# Reading a Binder Interface Swap by Swap: Ribosomal Subunit Interface Protein

The target is the ribosomal subunit interface protein from Candidatus Buchananbacteria; the sequence shown may be one domain of it.

Target sequence: MNINFKRVDIILSEQQESRYLDKIQEICRFLKDFCPLGSGDLELGRTTVHHQGGDVFYAKARLNFPAKSFYVEKTAESIDAAFDIMKNRLDNEIRQYKDKLLAERRRGGRMRRLMKSFKFWDKLR

Starting binder, a 63-residue minibinder and the first incumbent: SEERRRFIEEGARLYRRRQQQQQQQQRRGFESSAEAAERLQRQMRASPEGRLVIAAQYLAILA

A model of the two together, with the target as the first chain:
Amino acid sequence: MNINFKRVDIILSEQQESRYLDKIQEICRFLKDFCPLGSGDLELGRTTVHHQGGDVFYAKARLNFPAKSFYVEKTAESIDAAFDIMKNRLDNEIRQYKDKLLAERRRGGRMRRLMKSFKFWDKLR
Amino acid sequence: SEERRRFIEEGARLYRRRQQQQQQQQRRGFESSAEAAERLQRQMRASPEGRLVIAAQYLAILA
Repeated sequence: MNINFKRVDIILSEQQESRYLDKIQEICRFLKDFCPLGSGDLELGRTTVHHQGGDVFYAKARLNFPAKSFYVEKTAESIDAAFDIMKNRLDNEIRQYKDKLLAERRRGGRMRRLMKSFKFWDKLR
Repeated sequence: SEERRRFIEEGARLYRRRQQQQQQQQRRGFESSAEAAERLQRQMRASPEGRLVIAAQYLAILA
């Protein structure tokens, strides 16, 4: 999956950056042959601190696929914490999406449309 | 299941080609990444080829 990485007002080692990207790429086990279709943005940063409460860090992920996009933004008192909270939410949203599709398959509506599209694919070749 | 795999692979190729075309157009644009993604998804749902790509996504996820 092609992920654009952006950092804002933070310092990350190459090892840290690779670990964050690898964790985002873990969804490829779930998506298999569709993982190359995925694209997205991962942004890790620090907000501007104008209060005496110290720095607030954030993690944003946007993942785009043909029929679905996921967007999660979380803040925390460290980059690792912000990323972990964001990643856990992202995993939950992906799981909910799969559960929604399985429920729709059981009802037959979307699956009938998929089967019609498969027949049209043979014509388009 | 070989037919399913080929269908999914063709869907992947078609989507990647459309993403590249949109990205080239977007370099002149003023559209955010989120807006570009939503526009592409609407375009995919509106065309026969795009619906095949969406079907391939669903088959890959549900398999």

Nothing here was tested at the bench: the structures, and every effect on binding, are a model's predictions.

## Q19D and Q57E

The first step made two swaps in the binder. Gln19, on helix 1, lay only loosely against the target's Leu37 and Ser39. Gln57, on helix 3, rested on the target's Phe34, Pro66 and Ala67, and its side chain hydrogen-bonded to the backbone of Ala67.

As for Q19D with Q57E, the binder was predicted to end up binding far worse, so the incumbent stayed as it was. Neither new side chain could be placed reliably, so there were no new contacts to read. A plausible inference is that the negative charge of Glu57 suited a largely nonpolar patch poorly, but the pair was not separated.

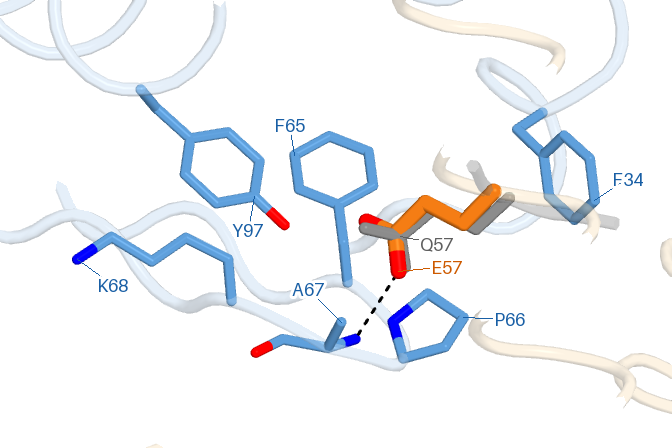
Close-up of Q57E, with the old side chain in gray, the new one in orange and the target's Phe34, Phe65, Pro66, Ala67, Lys68 and Tyr97 in blue. Throughout, dashed lines are the polar contacts of just the one model drawn; the discussion ignores those that don't recur across predictions.

## Q57F and A63Q

This step returned to Gln57, with the same contacts on Phe34, Pro66 and Ala67, and also changed Ala63, in the loop at the binder's C-terminal end, which had no lasting contact with the target.

The substitution set Q57F plus A63Q was predicted to outperform the incumbent by a wide margin, and both swaps were carried forward. Phe57 now lay against the target's Leu31, Phe34, Phe65, Pro66 and Ala67, while Gln63 only grazed Lys32. The likely reason is that a large, nonpolar aromatic ring matched this greasy patch, though A63Q was never tried apart from it.

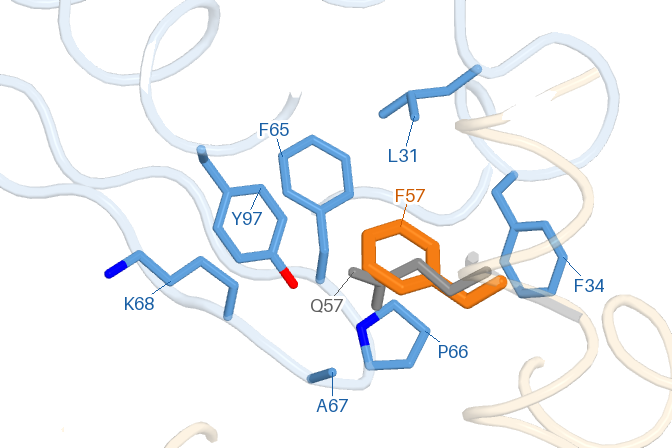
Close-up of Q57F beside the target's Leu31, Phe34, Phe65, Pro66, Ala67, Lys68 and Tyr97.

## Y58K and A60S

Both swaps fell on helix 3. The binder's Tyr58 packed against the target's Ala67, Leu101 and Arg110 and hydrogen-bonded to Arg110. Ala60 simply packed against Phe34.

Y58K with A60S was a predicted gain for binding, a plain one, and both joined the incumbent. Lys58 kept only Leu101. Ser60 stayed on Phe34 and added a side-chain hydrogen bond to the backbone of the target's Asp33. That new bond may have outweighed what Tyr58 gave up, but the two effects were not isolated.

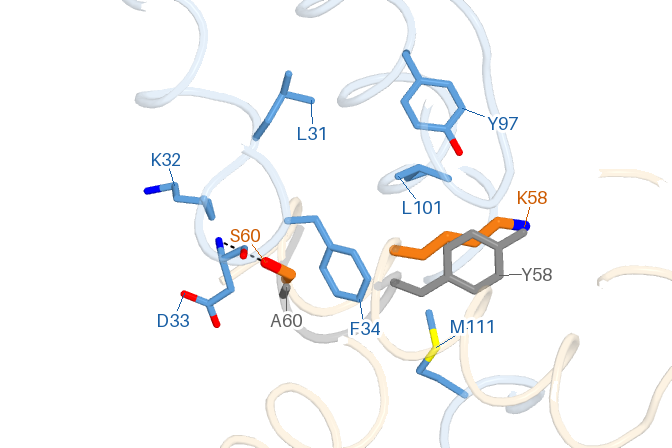
Close-up of Y58K and A60S with the target's Leu31, Lys32, Asp33, Phe34, Tyr97, Leu101 and Met111.

## S60T

A single swap followed at the position just changed. Ser60 of the binder held the backbone of the target's Asp33 by a hydrogen bond and packed on Phe34.

For binding to the target, S60T was predicted to be harmful, and Ser60 was retained. Thr60 packed on Leu31 and Phe34 but no longer hydrogen-bonded to Asp33, and the binder's Gln63 lost its own hydrogen bond to Asp33. Threonine's extra methyl group probably fitted less well here: it added nonpolar contact at the expense of polar contact.

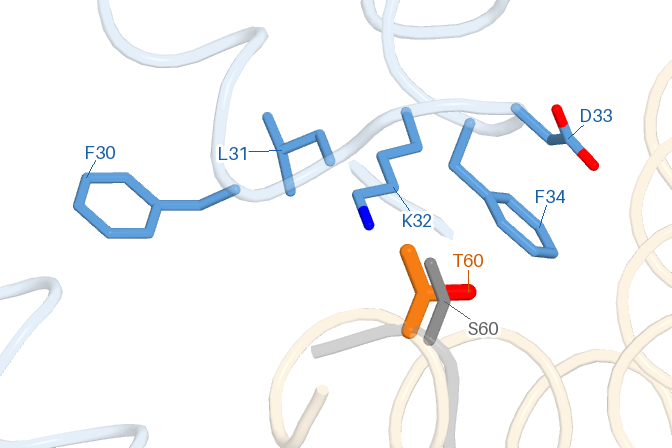
Close-up of S60T with the target's Phe30, Leu31, Lys32, Asp33 and Phe34.

## S33D and Q41R

Two helix 2 residues changed. The binder's Ser33 hydrogen-bonded to the target's Asp41. The binder's Gln41 used its side chain to hydrogen-bond to the backbone of Phe65 and Lys68, and to Ser69.

As for S33D with Q41R, the binder was expected to end up binding worse, and the incumbent stood. The new Asp33 of the binder sat near the target's Asp41, negative beside negative. Arg41 packed on Pro66 and Lys68 but made none of the old hydrogen bonds. Both swaps brought like charges together, which probably contributed, though their shares are unknown.

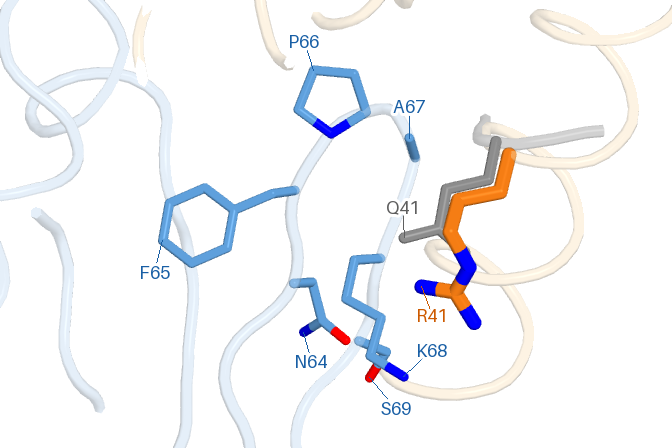
Close-up of Q41R with the target's Asn64, Phe65, Pro66, Ala67, Lys68 and Ser69.

## R16Y and Q63H

On helix 1, the binder's Arg16 lay against the target's Leu37. In the C-terminal loop, Gln63 hydrogen-bonded to Asp33.

The substitution set R16Y plus Q63H, set against the incumbent, was predicted to underperform it, and neither swap was kept. Tyr16 still packed on Leu37, whereas His63 lost the bond to Asp33 and merely brushed Lys32. Ser60 also lost its hydrogen bond to the Asp33 backbone. The weaker polar grip on Asp33 is a reasonable suspect, but the step does not show which swap was responsible.

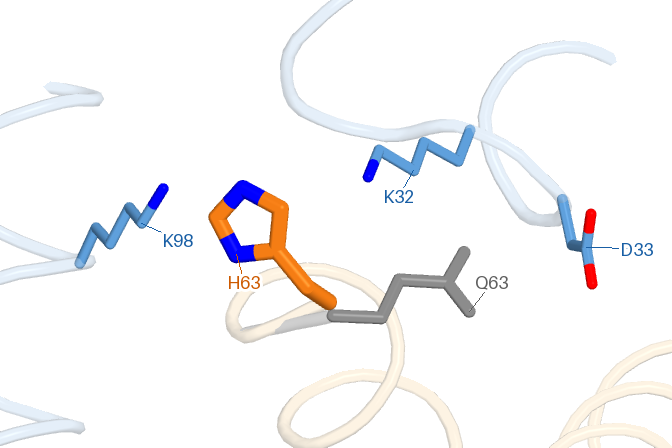
Close-up of Q63H with the target's Lys32, Asp33 and Lys98.

## R6K and F57L

Arg6, on helix 1 of the binder, formed a salt bridge with the target's Asp122. Phe57, on helix 3, packed on Phe34, Phe65, Pro66, Ala67 and Tyr97.

R6K with F57L was a large predicted loss for binding, so Arg6 and Phe57 both remained. Lys6 held no steady contact, although it kept the positive charge. Leu57 touched Asp33, Phe34, Leu37 and Pro66, but no longer Phe65, Ala67 or Tyr97. Leucine is smaller than phenylalanine and has no ring, so it probably filled the patch less completely; the lost salt bridge may have added to the damage.

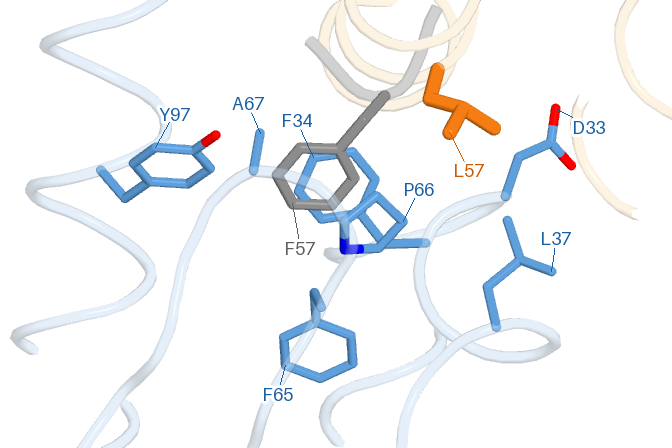
Close-up of F57L with the target's Asp33, Phe34, Leu37, Phe65, Pro66, Ala67 and Tyr97.

## E3D and I8H

Both swaps were on helix 1. The binder's Glu3 formed a salt bridge with the target's Lys119, and Ile8 packed on Asp33.

For binding to the target, E3D with I8H was predicted to be very harmful, and the incumbent was unchanged. Asp3 made no steady contact, and His8 only skimmed Asp33 and Phe34. Nearby, Ala12 and Tyr15 both lost their packing on Phe34. Aspartate carries the same charge as glutamate on a shorter side chain, so it may have failed to reach Lys119. The blame cannot be divided between the two swaps.

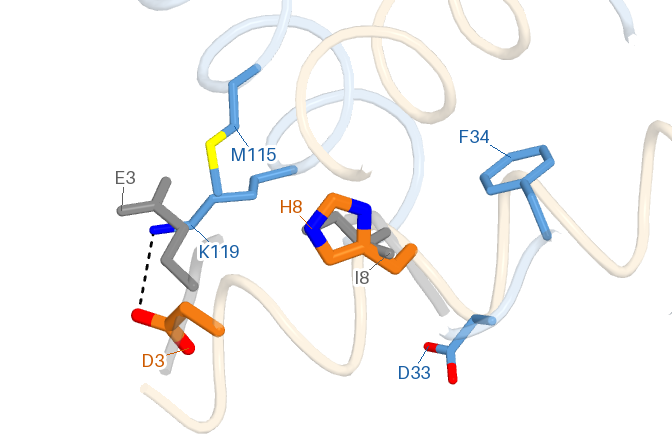
Close-up of E3D and I8H with the target's Asp33, Phe34, Met115 and Lys119.

## G11S and L62Y

Gly11, on helix 1 of the binder, had only a light touch on the target's Phe34. Leu62, near the end of helix 3, packed on Leu101, Leu102 and Arg105.

As for G11S with L62Y, the binder was predicted to end up binding far worse, and both swaps were dropped. Ser11 touched Phe34 as lightly as before. Tyr62 kept its three partners, reached Met111 and Leu114 as well, and hydrogen-bonded through its side chain to the backbone of Leu101. These added contacts do not explain so large a loss. Elsewhere, Phe57 let go of Tyr97 and Phe7 of Met115, but whether that was cause or consequence is unclear.

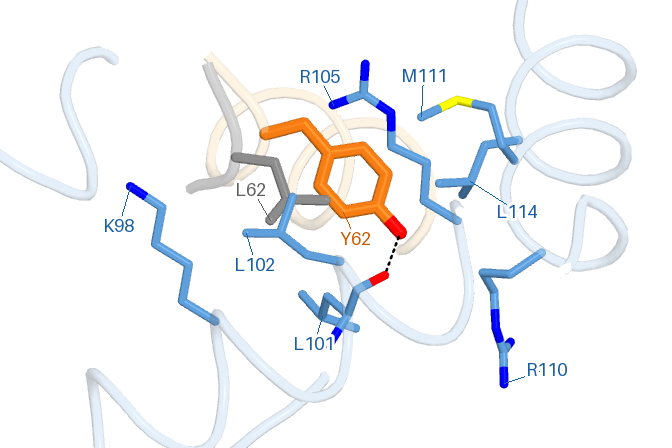
Close-up of L62Y with the target's Lys98, Leu101, Leu102, Arg105, Arg110, Met111 and Leu114.

## I54V and A55N

These neighbors sit on helix 3. The binder's Ile54 packed on the target's Pro66 and Ala67, and Ala55 packed on Leu114.

The substitution set I54V plus A55N was modelled as underperforming the incumbent, which was therefore retained. Val54 touched the same two residues. Asn55 stayed on Leu114 and gained a hydrogen bond to Ser117, while Leu59 lost its packing on Met115. The contacts give no clear account of the result; a polar side chain facing a leucine may have been a poor trade, but that is only a guess.

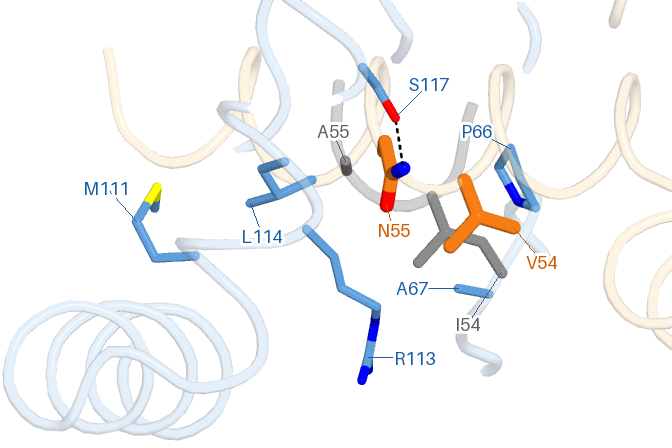
Close-up of I54V and A55N with the target's Pro66, Ala67, Met111, Arg113, Leu114 and Ser117.

## A12Q

One residue changed: the binder's Ala12, on helix 1, whose small side chain packed on the target's Phe34.

A12Q was a predicted gain for binding, again a plain one, and Gln12 entered the incumbent. Its side chain hydrogen-bonded to the backbone of Asp33 and packed on Asp33, Phe34 and Leu37. Ser60 also gained packing on Asp33 and a hydrogen bond to that residue's side chain. A longer, polar side chain could probably use both the polar and the nonpolar surface here, and since the swap stood alone, the predicted gain belongs to it.

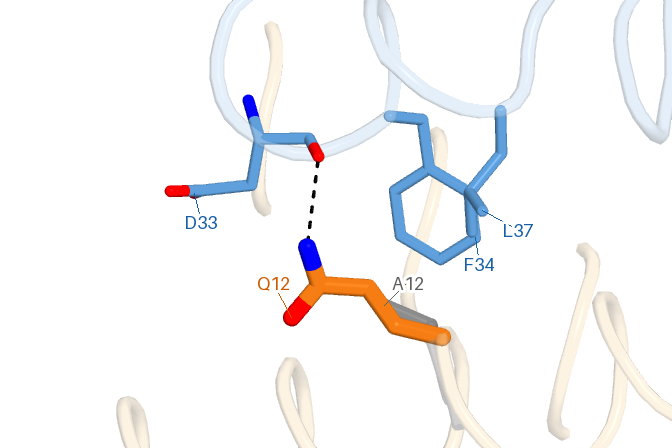
Close-up of A12Q with the target's Asp33, Phe34 and Leu37.

## Q41H and I61V

The binder's Gln41, on helix 2, still hydrogen-bonded to the backbone of Phe65 and Lys68 and to Ser69. Ile61, on helix 3, packed on Leu31, Tyr97, Lys98 and Leu101.

For binding to the target, Q41H with I61V was predicted to be harmful, so neither was adopted. His41 kept only the hydrogen bond to the Phe65 backbone, and packed on Ala67 and Lys68. Val61 lost Tyr97 but held its other partners. Fewer hydrogen bonds and a smaller nonpolar side chain are both plausible reasons for the weaker predicted binding, but the step does not show which mattered more.

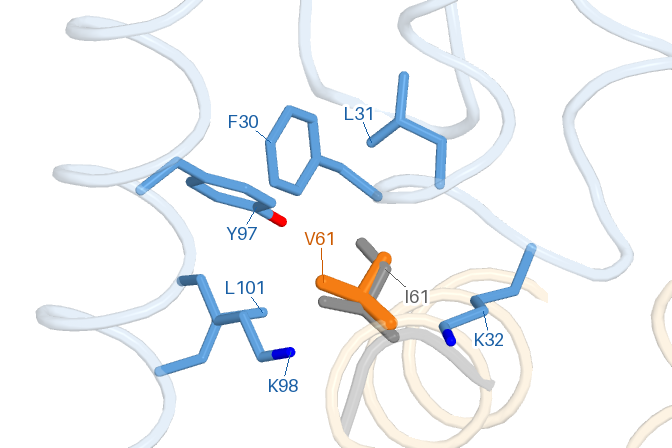
Close-up of I61V with the target's Phe30, Leu31, Lys32, Tyr97, Lys98 and Leu101.

## Q41H

Here the helix 2 swap was made by itself, replacing the same Gln41 and its hydrogen bonds to Phe65, Lys68 and Ser69.

As for Q41H, the binder was predicted to end up binding worse, and Gln41 stayed. His41 hydrogen-bonded to the backbone of Phe65 and Ala67 and packed on Ala67 and Lys68, but the bonds to Lys68 and Ser69 were gone. Phe57 also lost its packing on Ala67. The predicted loss can be assigned to this swap, probably because histidine replaced glutamine's polar contacts only in part.

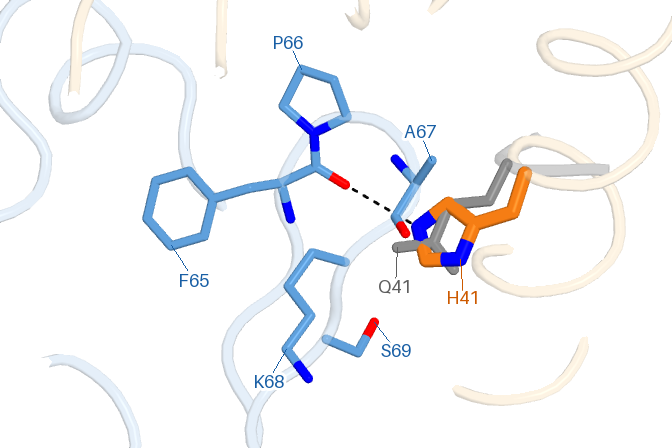
Close-up of Q41H, made alone, with the target's Phe65, Pro66, Ala67, Lys68 and Ser69.

## S33N and Q41H

Q41H now came with a second helix 2 swap. The binder's Ser33 made only slight contact with the target's Asp41; Gln41 had its usual three hydrogen bonds.

The substitution set S33N plus Q41H was predicted to underperform the incumbent, which stood. Asn33 hydrogen-bonded to Asp41. His41 bonded only to the Phe65 backbone, while packing on Ala67, Lys68 and Ser69. The new bond at the edge evidently did not make up for the change at position 41, at least in the model; what S33N would do alone is unknown.

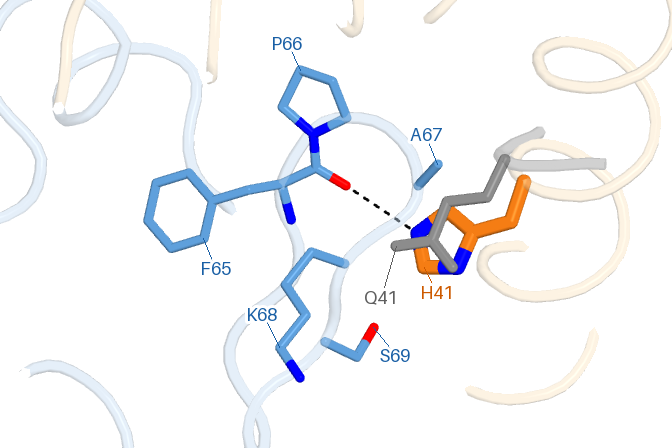
Close-up of Q41H, made with S33N, beside the target's Phe65, Pro66, Ala67, Lys68 and Ser69.

## R4L and Q41H

This time the partner was on helix 1: the binder's Arg4, which just reached the target's Met115. Gln41 again began with its hydrogen bonds to Phe65, Lys68 and Ser69.

R4L with Q41H was a predicted loss for binding, and the incumbent was kept. Leu4 packed on Met115, nonpolar on nonpolar, and the backbone of the binder's Gln63 hydrogen-bonded to Lys32. His41 again kept only the bond to the Phe65 backbone. The extra contacts apparently did not offset that loss, though R4L itself was not isolated.

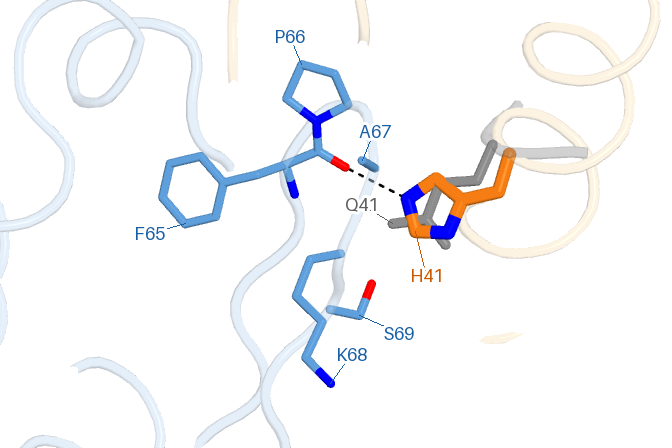
Close-up of Q41H, made with R4L, beside the target's Phe65, Pro66, Ala67, Lys68 and Ser69.

## E10I and I61Q

On helix 1, the binder's Glu10 packed on the target's Phe118 and formed a salt bridge with Arg125. On helix 3, Ile61 packed on Leu31, Tyr97, Lys98 and Leu101.

For binding to the target, E10I with I61Q was predicted to be harmful, and both original residues were retained. Ile10 kept Phe118 but not the salt bridge. Gln61 hydrogen-bonded to the Leu31 backbone, yet packed only on Leu31 and Leu101. Ser60 lost its contacts with Asp33 too. Removing a charge that faced Arg125 and putting a polar group among nonpolar residues could each have contributed to the predicted loss.

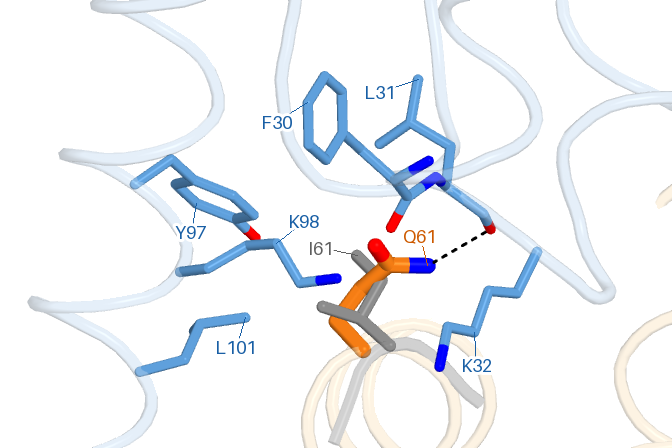
Close-up of I61Q with the target's Phe30, Leu31, Lys32, Tyr97, Lys98 and Leu101.

## The overall best

The best design was the incumbent after A12Q, carrying A12Q, Q57F, Y58K, A60S and A63Q. It was predicted to bind far better than the starting binder.

Best binder sequence: SEERRRFIEEGQRLYRRRQQQQQQQQRRGFESSAEAAERLQRQMRASPEGRLVIAAFKLSILQ

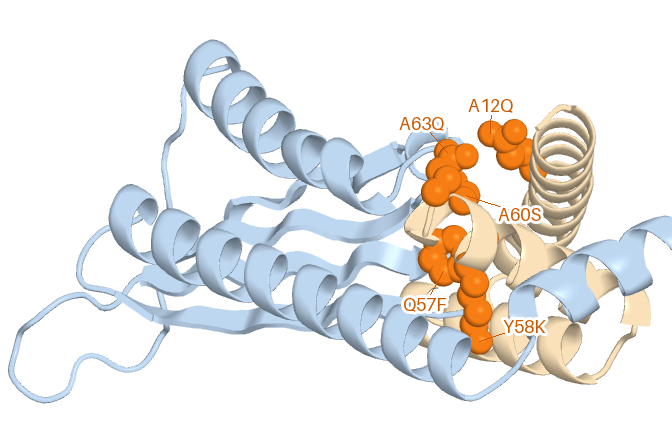
The whole final complex, with the target in pale blue, the binder in pale orange and the side chains that differ from the start as orange spheres.

## What this target wants from a binder

The predictions favor a large aromatic side chain at binder position 57, over the target's Phe34, Phe65, Pro66, Ala67 and Tyr97. Glutamate and leucine there both came with large predicted losses, though each had a companion swap.

Around the target's Asp33, they favor compact or flexible polar side chains: Gln12, whose predicted gain came from a swap made alone, and Ser60, which was predicted to do better than threonine in a direct comparison. Gln63 may help as well, but was never isolated.

Position 41 favors glutamine, which hydrogen-bonds to Phe65, Lys68 and Ser69. Histidine was predicted to be worse alone and in every pairing; arginine was predicted to be worse alongside S33D.

Along helix 3, the evidence leans toward keeping Ile61 and Leu62 as nonpolar side chains against Leu101 and its neighbors, and a small residue at 55. At the rim, it leans toward keeping Glu3, Arg6 and Glu10 opposite Lys119, Asp122 and Arg125. All of these rest on paired swaps, so they are tentative.

What to avoid, on these predictions, is negative charge near the target's Asp41 or on the nonpolar patch, and trading an established hydrogen bond or salt bridge for a little extra packing. More contacts did not guarantee a better prediction, as L62Y with G11S showed.